# Mutating a minibinder against acyl carrier protein

The target was acyl carrier protein from Enterobacterales.

Target sequence: MVDKIEARIFELVAPYNGRSWLTFKKPILTGDSSLNHTMKMDEQEAMDLLDEIFTEFHLEHDALDFSTYFPGSKTQSKPLTINMLIESAKAGRWLY

Starting binder: SQLEKEIAKLEKKIETTEKKAKDLKEEMKKEGNPSDQSRSRFGWLIMTLQILRRILKDKKEELEELRKKANQ

Every structure and binding effect here is a computed prediction, and none was measured.

1. We began with Arg41Glu and Thr48Tyr. The binder's Arg41 formed a salt bridge with target Asp51, hydrogen-bonded to Thr55 and lay against His61, while its Thr48 touched target Met47. Placed in the starting design, our incumbent, these mutations shifted predicted binding very unfavorably. No reliable complex emerged. Glutamate probably repelled Asp51, although the bulky tyrosine may also have interfered.

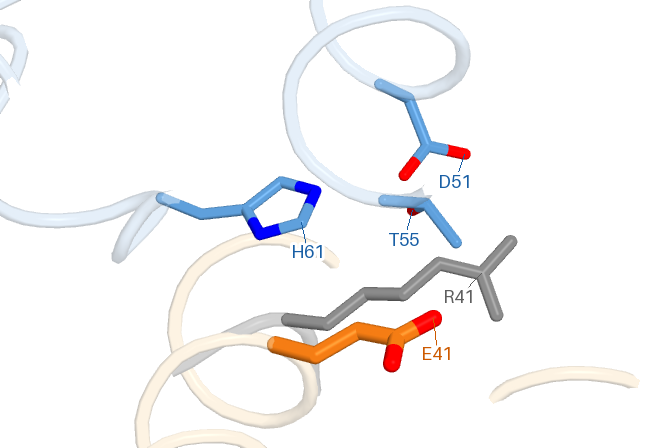
Arg41Glu beside target Asp51, Thr55 and His61, with the old side chain gray, the new one orange and target residues blue. In every panel, a dashed line is a polar contact in that particular model; only those that persist from model to model count as bonds in the text.

2. Next came Ser40Glu, Leu45Val and Met47Phe. Ser40 touched target Glu60 and hydrogen-bonded to Asp62 and the backbone of His61 and Asp62. Leu45 grazed target Asp51, and the binder's Met47 met target Phe66. Predicted binding with this mutant worsened. The binder docked differently: Glu40 sat against the like-charged Asp51, Val45 had no lasting contact, and Phe47 reached target Met47, Leu50, Asp51, His61 and Leu64. The added hydrophobic contact apparently could not replace the original arrangement.

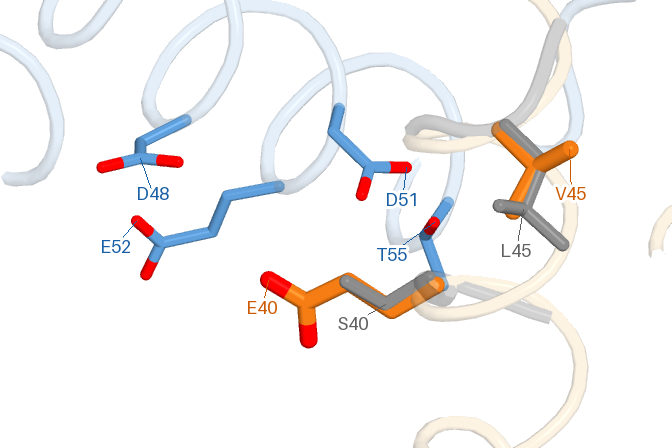
Ser40Glu and Leu45Val near target Asp48, Asp51, Glu52 and Thr55, with the old binder overlaid on the new pose.

3. This mutant combined Arg41Glu, Trp44Gln and Ile51Arg. Trp44 nestled among target Met47, Leu50, His61, Leu64 and Phe66 and hydrogen-bonded to the Met47 backbone; Ile51 touched target Met47 and Phe66. With these mutations, the model suggested, the binder may well bind far less avidly. Its placement was uncertain. Polar side chains presumably suited this greasy patch poorly, on top of the charge reversal facing Asp51.

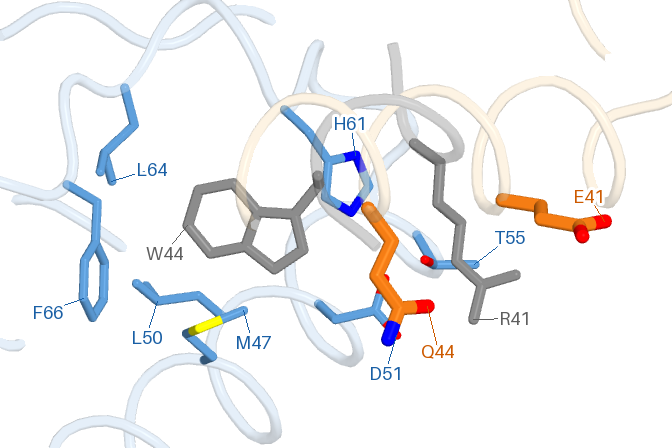
Trp44Gln and Arg41Glu with target Met47, Leu50, Asp51, Thr55, His61, Leu64 and Phe66.

4. We then tried Asp36Asn, Trp44Gly and Leu52Tyr. Asp36 lay near the like-charged target Glu60, Trp44 covered the hydrophobic patch, and Leu52 rested on target Gln44. Against the target, these made for a much worse predicted binder, with no trustworthy docking. Glycine removes the entire ring and destabilizes helices, which likely outweighed any relief of repulsion.

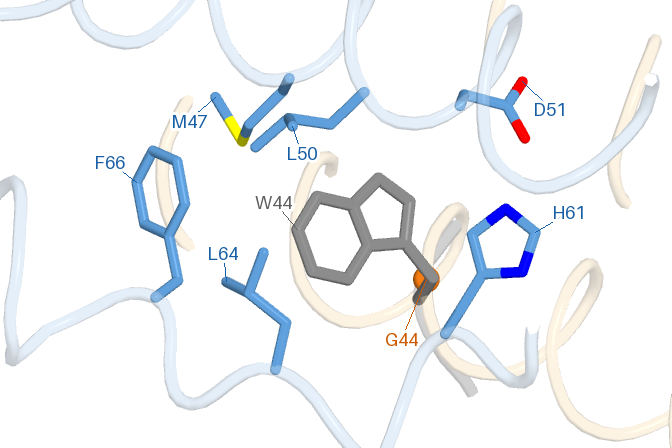
Trp44Gly overlaid on the incumbent's pose, with target Met47, Leu50, Asp51, His61, Leu64 and Phe66.

5. Leu10Met, Lys20Glu and Gln37His involved both binder helices. Leu10 and Lys20 only brushed target Gln44 and Asp51, respectively, while Gln37 lay against target His58 and hydrogen-bonded to its side chain and backbone. Computationally, this mutant bound very unfavorably compared with the incumbent. Without a dependable structure the cause was unclear, but Glu20 may have brought unwelcome negative charge to an acidic surface.

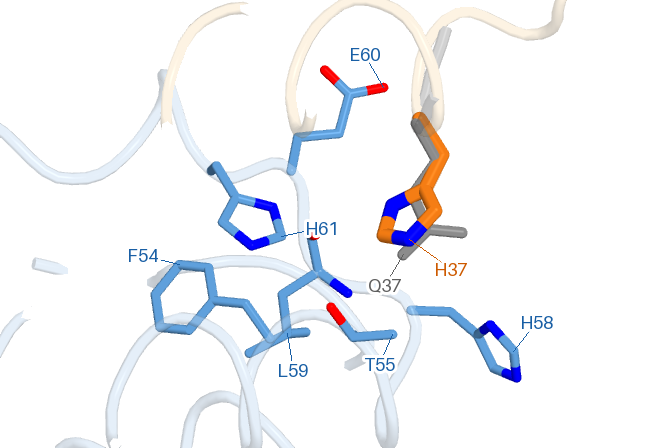
Gln37His overlaid on the incumbent's pose, with target Phe54, Thr55, His58, Leu59, Glu60 and His61.

6. Arg41Ala, Trp44Val and Thr48Val replaced the partner of target Asp51, the ring on the hydrophobic patch and a neighbor of target Met47. With them, the binder appeared to bind much less tightly in the model. It found no convincing position. Alanine cannot form a salt bridge, and valine was probably too small to stand in for tryptophan.

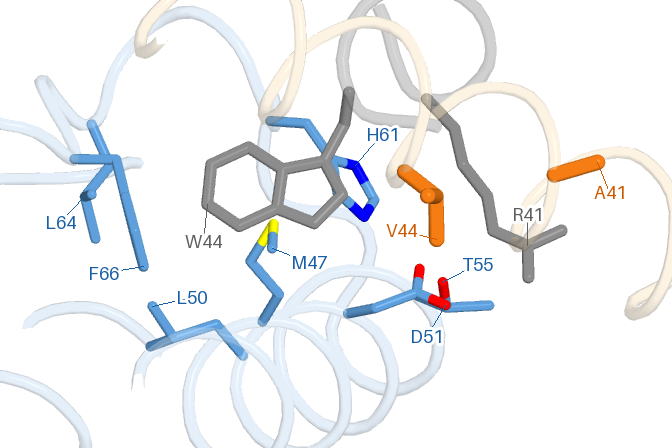
Trp44Val and Arg41Ala with target Met47, Leu50, Asp51, Thr55, His61, Leu64 and Phe66.

7. We paired Arg41His with Leu49Ala. Arg41 engaged target Asp51, Thr55 and His61, whereas Leu49 had no persistent target contact. In the incumbent, the pair shifted predicted binding unfavorably. His41 still touched His61 and hydrogen-bonded to Asp51, but the salt bridge and the Thr55 bond disappeared, as did the binder's Ser40 contact with Glu60. Ala49 stayed clear of the target, so the shorter, mostly neutral histidine was the likelier cause.

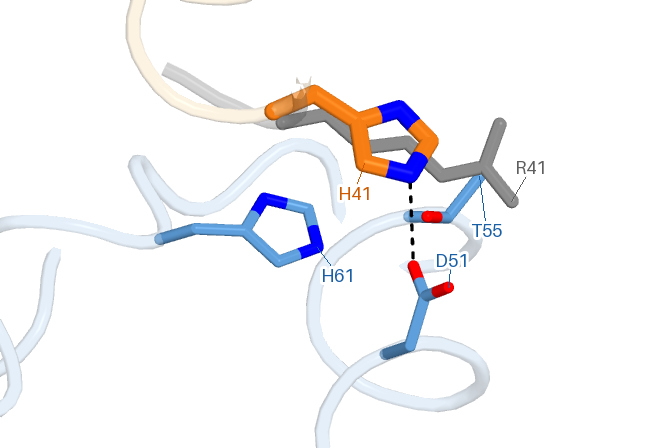
Arg41His beside target Asp51, Thr55 and His61.

8. Asp36Asn, Arg41Leu and Ile55Val followed. Asp36 neighbored target Glu60, Arg41 paired with Asp51, and Ile55 skimmed Glu43. Computed binding with these mutations worsened sharply, and the complex could not be modelled reliably. Leucine offers no charge or side-chain hydrogen bonds, so it plausibly left Asp51 and Thr55 without a partner.

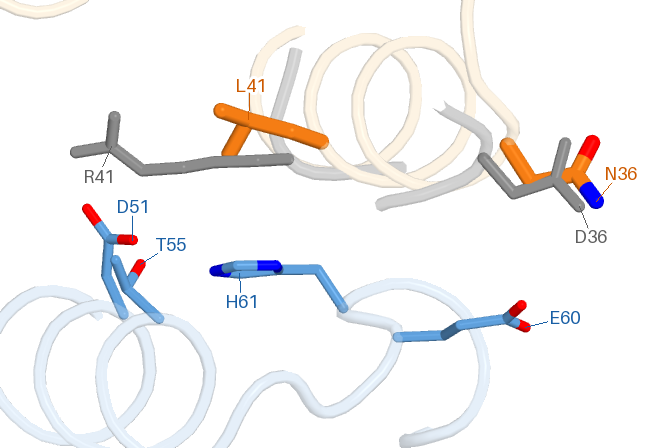
Arg41Leu and Asp36Asn with target Asp51, Thr55, Glu60 and His61.

9. Arg41His, Trp44Phe and Ile55Met altered the residues facing target Asp51, the hydrophobic patch and Glu43. This binder, by prediction, may well bind the target far less avidly. Its docking was unresolved. His41 had allowed a defined complex in mutant 7, so suspicion fell on phenylalanine, which is smaller than tryptophan and lacks its hydrogen-bond donor, though Met55 was not excluded.

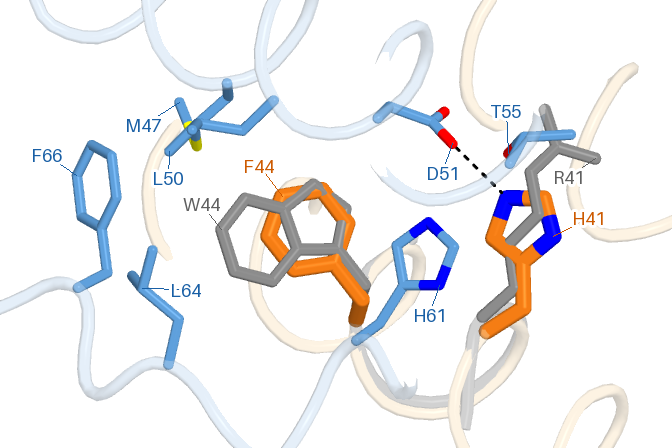
Trp44Phe and Arg41His with target Met47, Leu50, Asp51, Thr55, His61, Leu64 and Phe66.

10. We turned to Leu45Phe, Met47Ile and Ile51Glu. Leu45 grazed target Asp51, the binder's Met47 touched Phe66, and Ile51 touched target Met47 and Phe66. These made for a far worse binder in the prediction. Phe45 leaned on Asp51, but Ile47 lost steady contact and Glu51 scarcely reached target Met47. The binder's Trp44 lost its backbone hydrogen bond, and Leu52 left Gln44. Binder Lys9 and Lys20 gained salt bridges to Asp42 and Asp48, and Gln37 bonded to the Thr55 backbone, yet these peripheral gains seemingly could not offset the disrupted center.

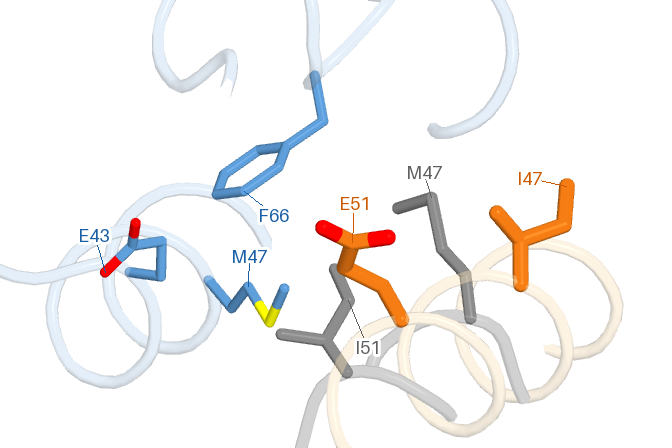
Ile51Glu and Met47Ile near target Glu43, Met47 and Phe66.

11. Ser40Ala, Arg41Glu and Trp44His changed the residues bonded to target Asp62, Asp51 and the Met47 backbone. Computationally, the mutant bound far less favorably than the incumbent, without a credible pose. The lost hydroxyl, the reversed charge and the smaller, more polar ring could each have contributed.

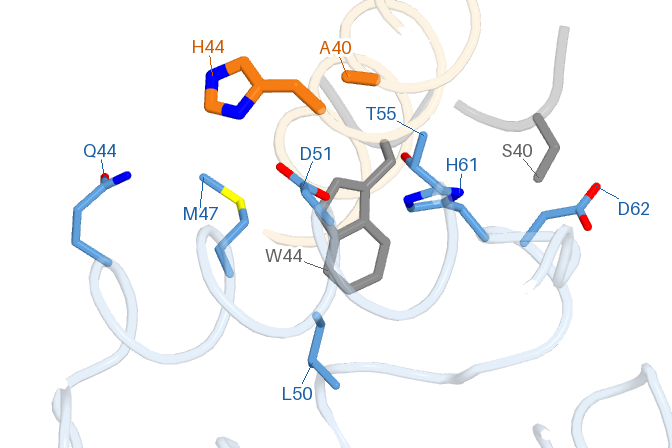
Trp44His and Ser40Ala with target Gln44, Met47, Leu50, Asp51, Thr55, His61 and Asp62.

12. Then came Leu10Met, Arg41Lys and Thr48Ser. Leu10 brushed target Gln44, Arg41 held Asp51, Thr55 and His61, and Thr48 touched target Met47. The modelled binder appeared to bind much less tightly. Met10 still brushed Gln44, and Lys41 kept the salt bridge and His61 contact but lost Thr55. Ser48 hardly reached Met47, and binder Asp36 no longer neighbored Glu60. These modest changes only partly explained so large a drop, but suggested that shape mattered as well as charge.

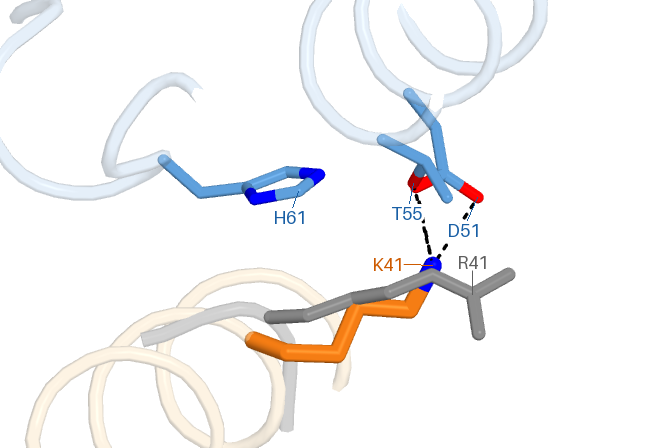
Arg41Lys beside target Asp51, Thr55 and His61.

13. Gln37Leu and Ile51Val replaced the hydrogen-bonding partner of target His58 and a residue touching target Met47 and Phe66. Placed in the incumbent, they shifted predicted binding favorably, and this mutant became the new incumbent. Leu37 gave up the hydrogen bonds but spread across target His58, Leu59 and Glu60. Val51 kept Met47 and exchanged Phe66 for Glu43. Broader contact with the loop may have been worth more than exposed hydrogen bonds, although neither mutation was tested alone.

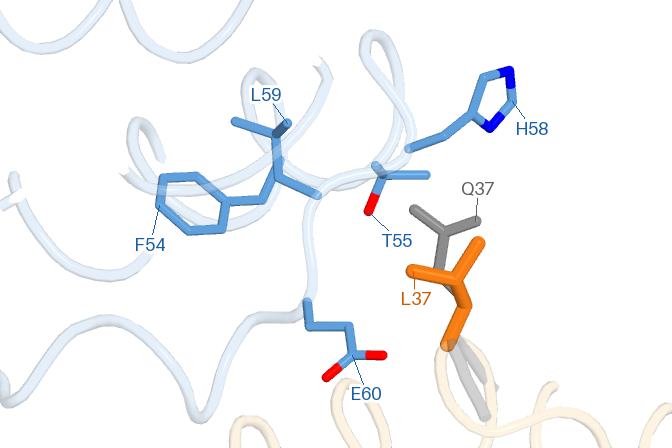
Gln37Leu with target Phe54, Thr55, His58, Leu59 and Glu60.

14. On that background we made Ser40Thr and Arg41Lys. Ser40 touched target Glu60 and Asp62 and bonded to Asp62 and the His61 and Asp62 backbone; Arg41 retained its three partners. Predicted binding with this pair worsened. Thr40 touched His61 and Asp62 but bonded only to the His61 backbone. Lys41 kept Thr55 and His61 but lost the Asp51 salt bridge, the reverse of mutant 12. Lysine apparently could not serve both polar partners as arginine's branched tip did.

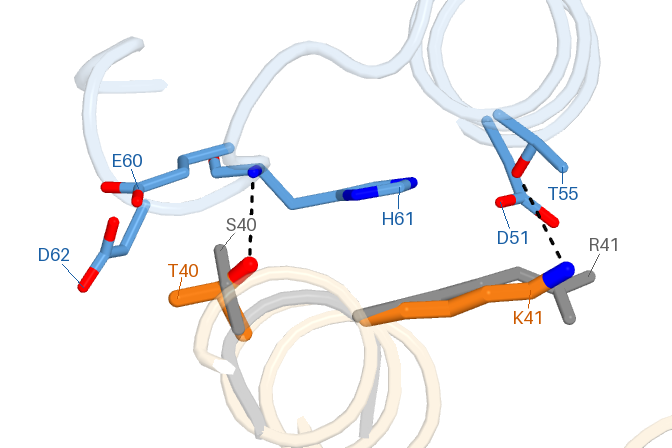
Ser40Thr and Arg41Lys with target Asp51, Thr55, Glu60, His61 and Asp62.

15. We tested Ser40Ala, Leu45Gln and Met47Gln. Ser40 bonded to the target loop at Asp62, Leu45 skimmed Asp51, and the binder's Met47 met Phe66. With these, the binder may well bind far less avidly, according to the model, which could not settle on a complex. Losing the serine hydroxyl and making two hydrophobic positions polar were both plausible causes.

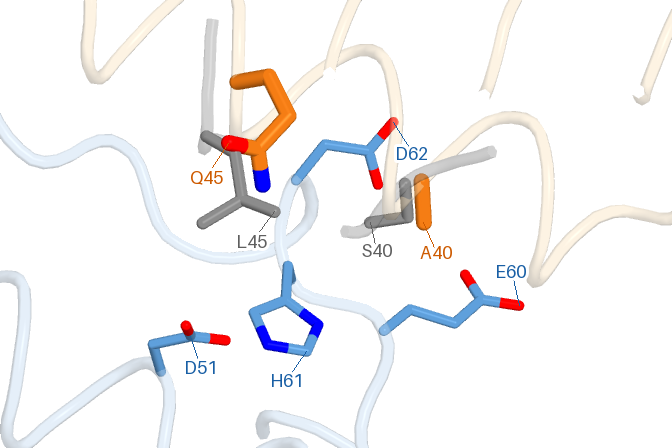
Ser40Ala and Leu45Gln with target Asp51, Glu60, His61 and Asp62.

16. This mutant carried Lys25Leu, Asp36Ser and Leu52Ile. Lys25 had no regular target contact, Asp36 sat near the like-charged Glu60, and Leu52 rested on Gln44. Against the target, these made for a better predicted binder, which became the incumbent. Ser36 hydrogen-bonded to Glu60, Ile52 kept Gln44, and Leu25 remained out of contact. The binder's Met47 moved from Phe66 to target Met47, and Ser40 stopped touching Glu60. Turning a repulsion into a hydrogen bond was the likeliest benefit, though it was not isolated.

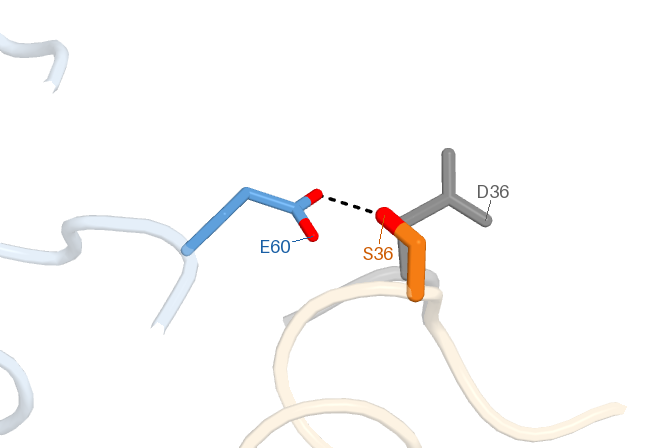
Asp36Ser beside target Glu60.

The best design overall carried Lys25Leu, Asp36Ser, Gln37Leu, Ile51Val and Leu52Ile. It was predicted to bind far better than the start, with a confidently modelled interface.

Final binder: SQLEKEIAKLEKKIETTEKKAKDLLEEMKKEGNPSSLSRSRFGWLIMTLQVIRRILKDKKEELEELRKKANQ

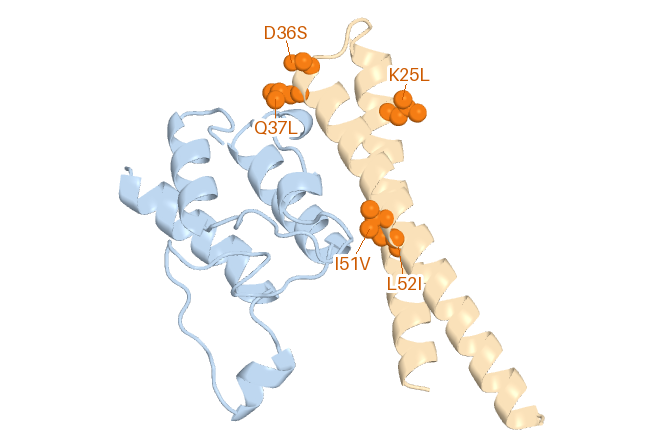
The final complex, with the target pale blue, the binder pale orange and side chains that differ from the start as orange spheres.

What did this target want? Mutations always came in groups, so individual preferences were inferred, but the predictions favored three anchors on the binder's second helix. Trp44 supplied a large ring for the hydrophobic patch and a hydrogen bond to the target's Met47 backbone. Arg41 reached both Asp51 and Thr55, and Ser40 offered a small hydroxyl to the loop at His61 and Asp62. Every mutant that replaced one of them fared worse.

Around these, the predictions favored a neutral hydrogen-bond donor at binder position 36 facing Glu60, and leucine at 37 along target His58 to Glu60. Binder Met47, Thr48 and Val51 provided uncharged cover for target Met47, while Leu10 and Ile52 met Gln44. At the edges, binder Lys13 and Arg54 paired with Asp48 and Glu43. The predictions argued against adding negative charge facing this acidic surface, shrinking the tryptophan, or placing strongly polar side chains over the hydrophobic patch.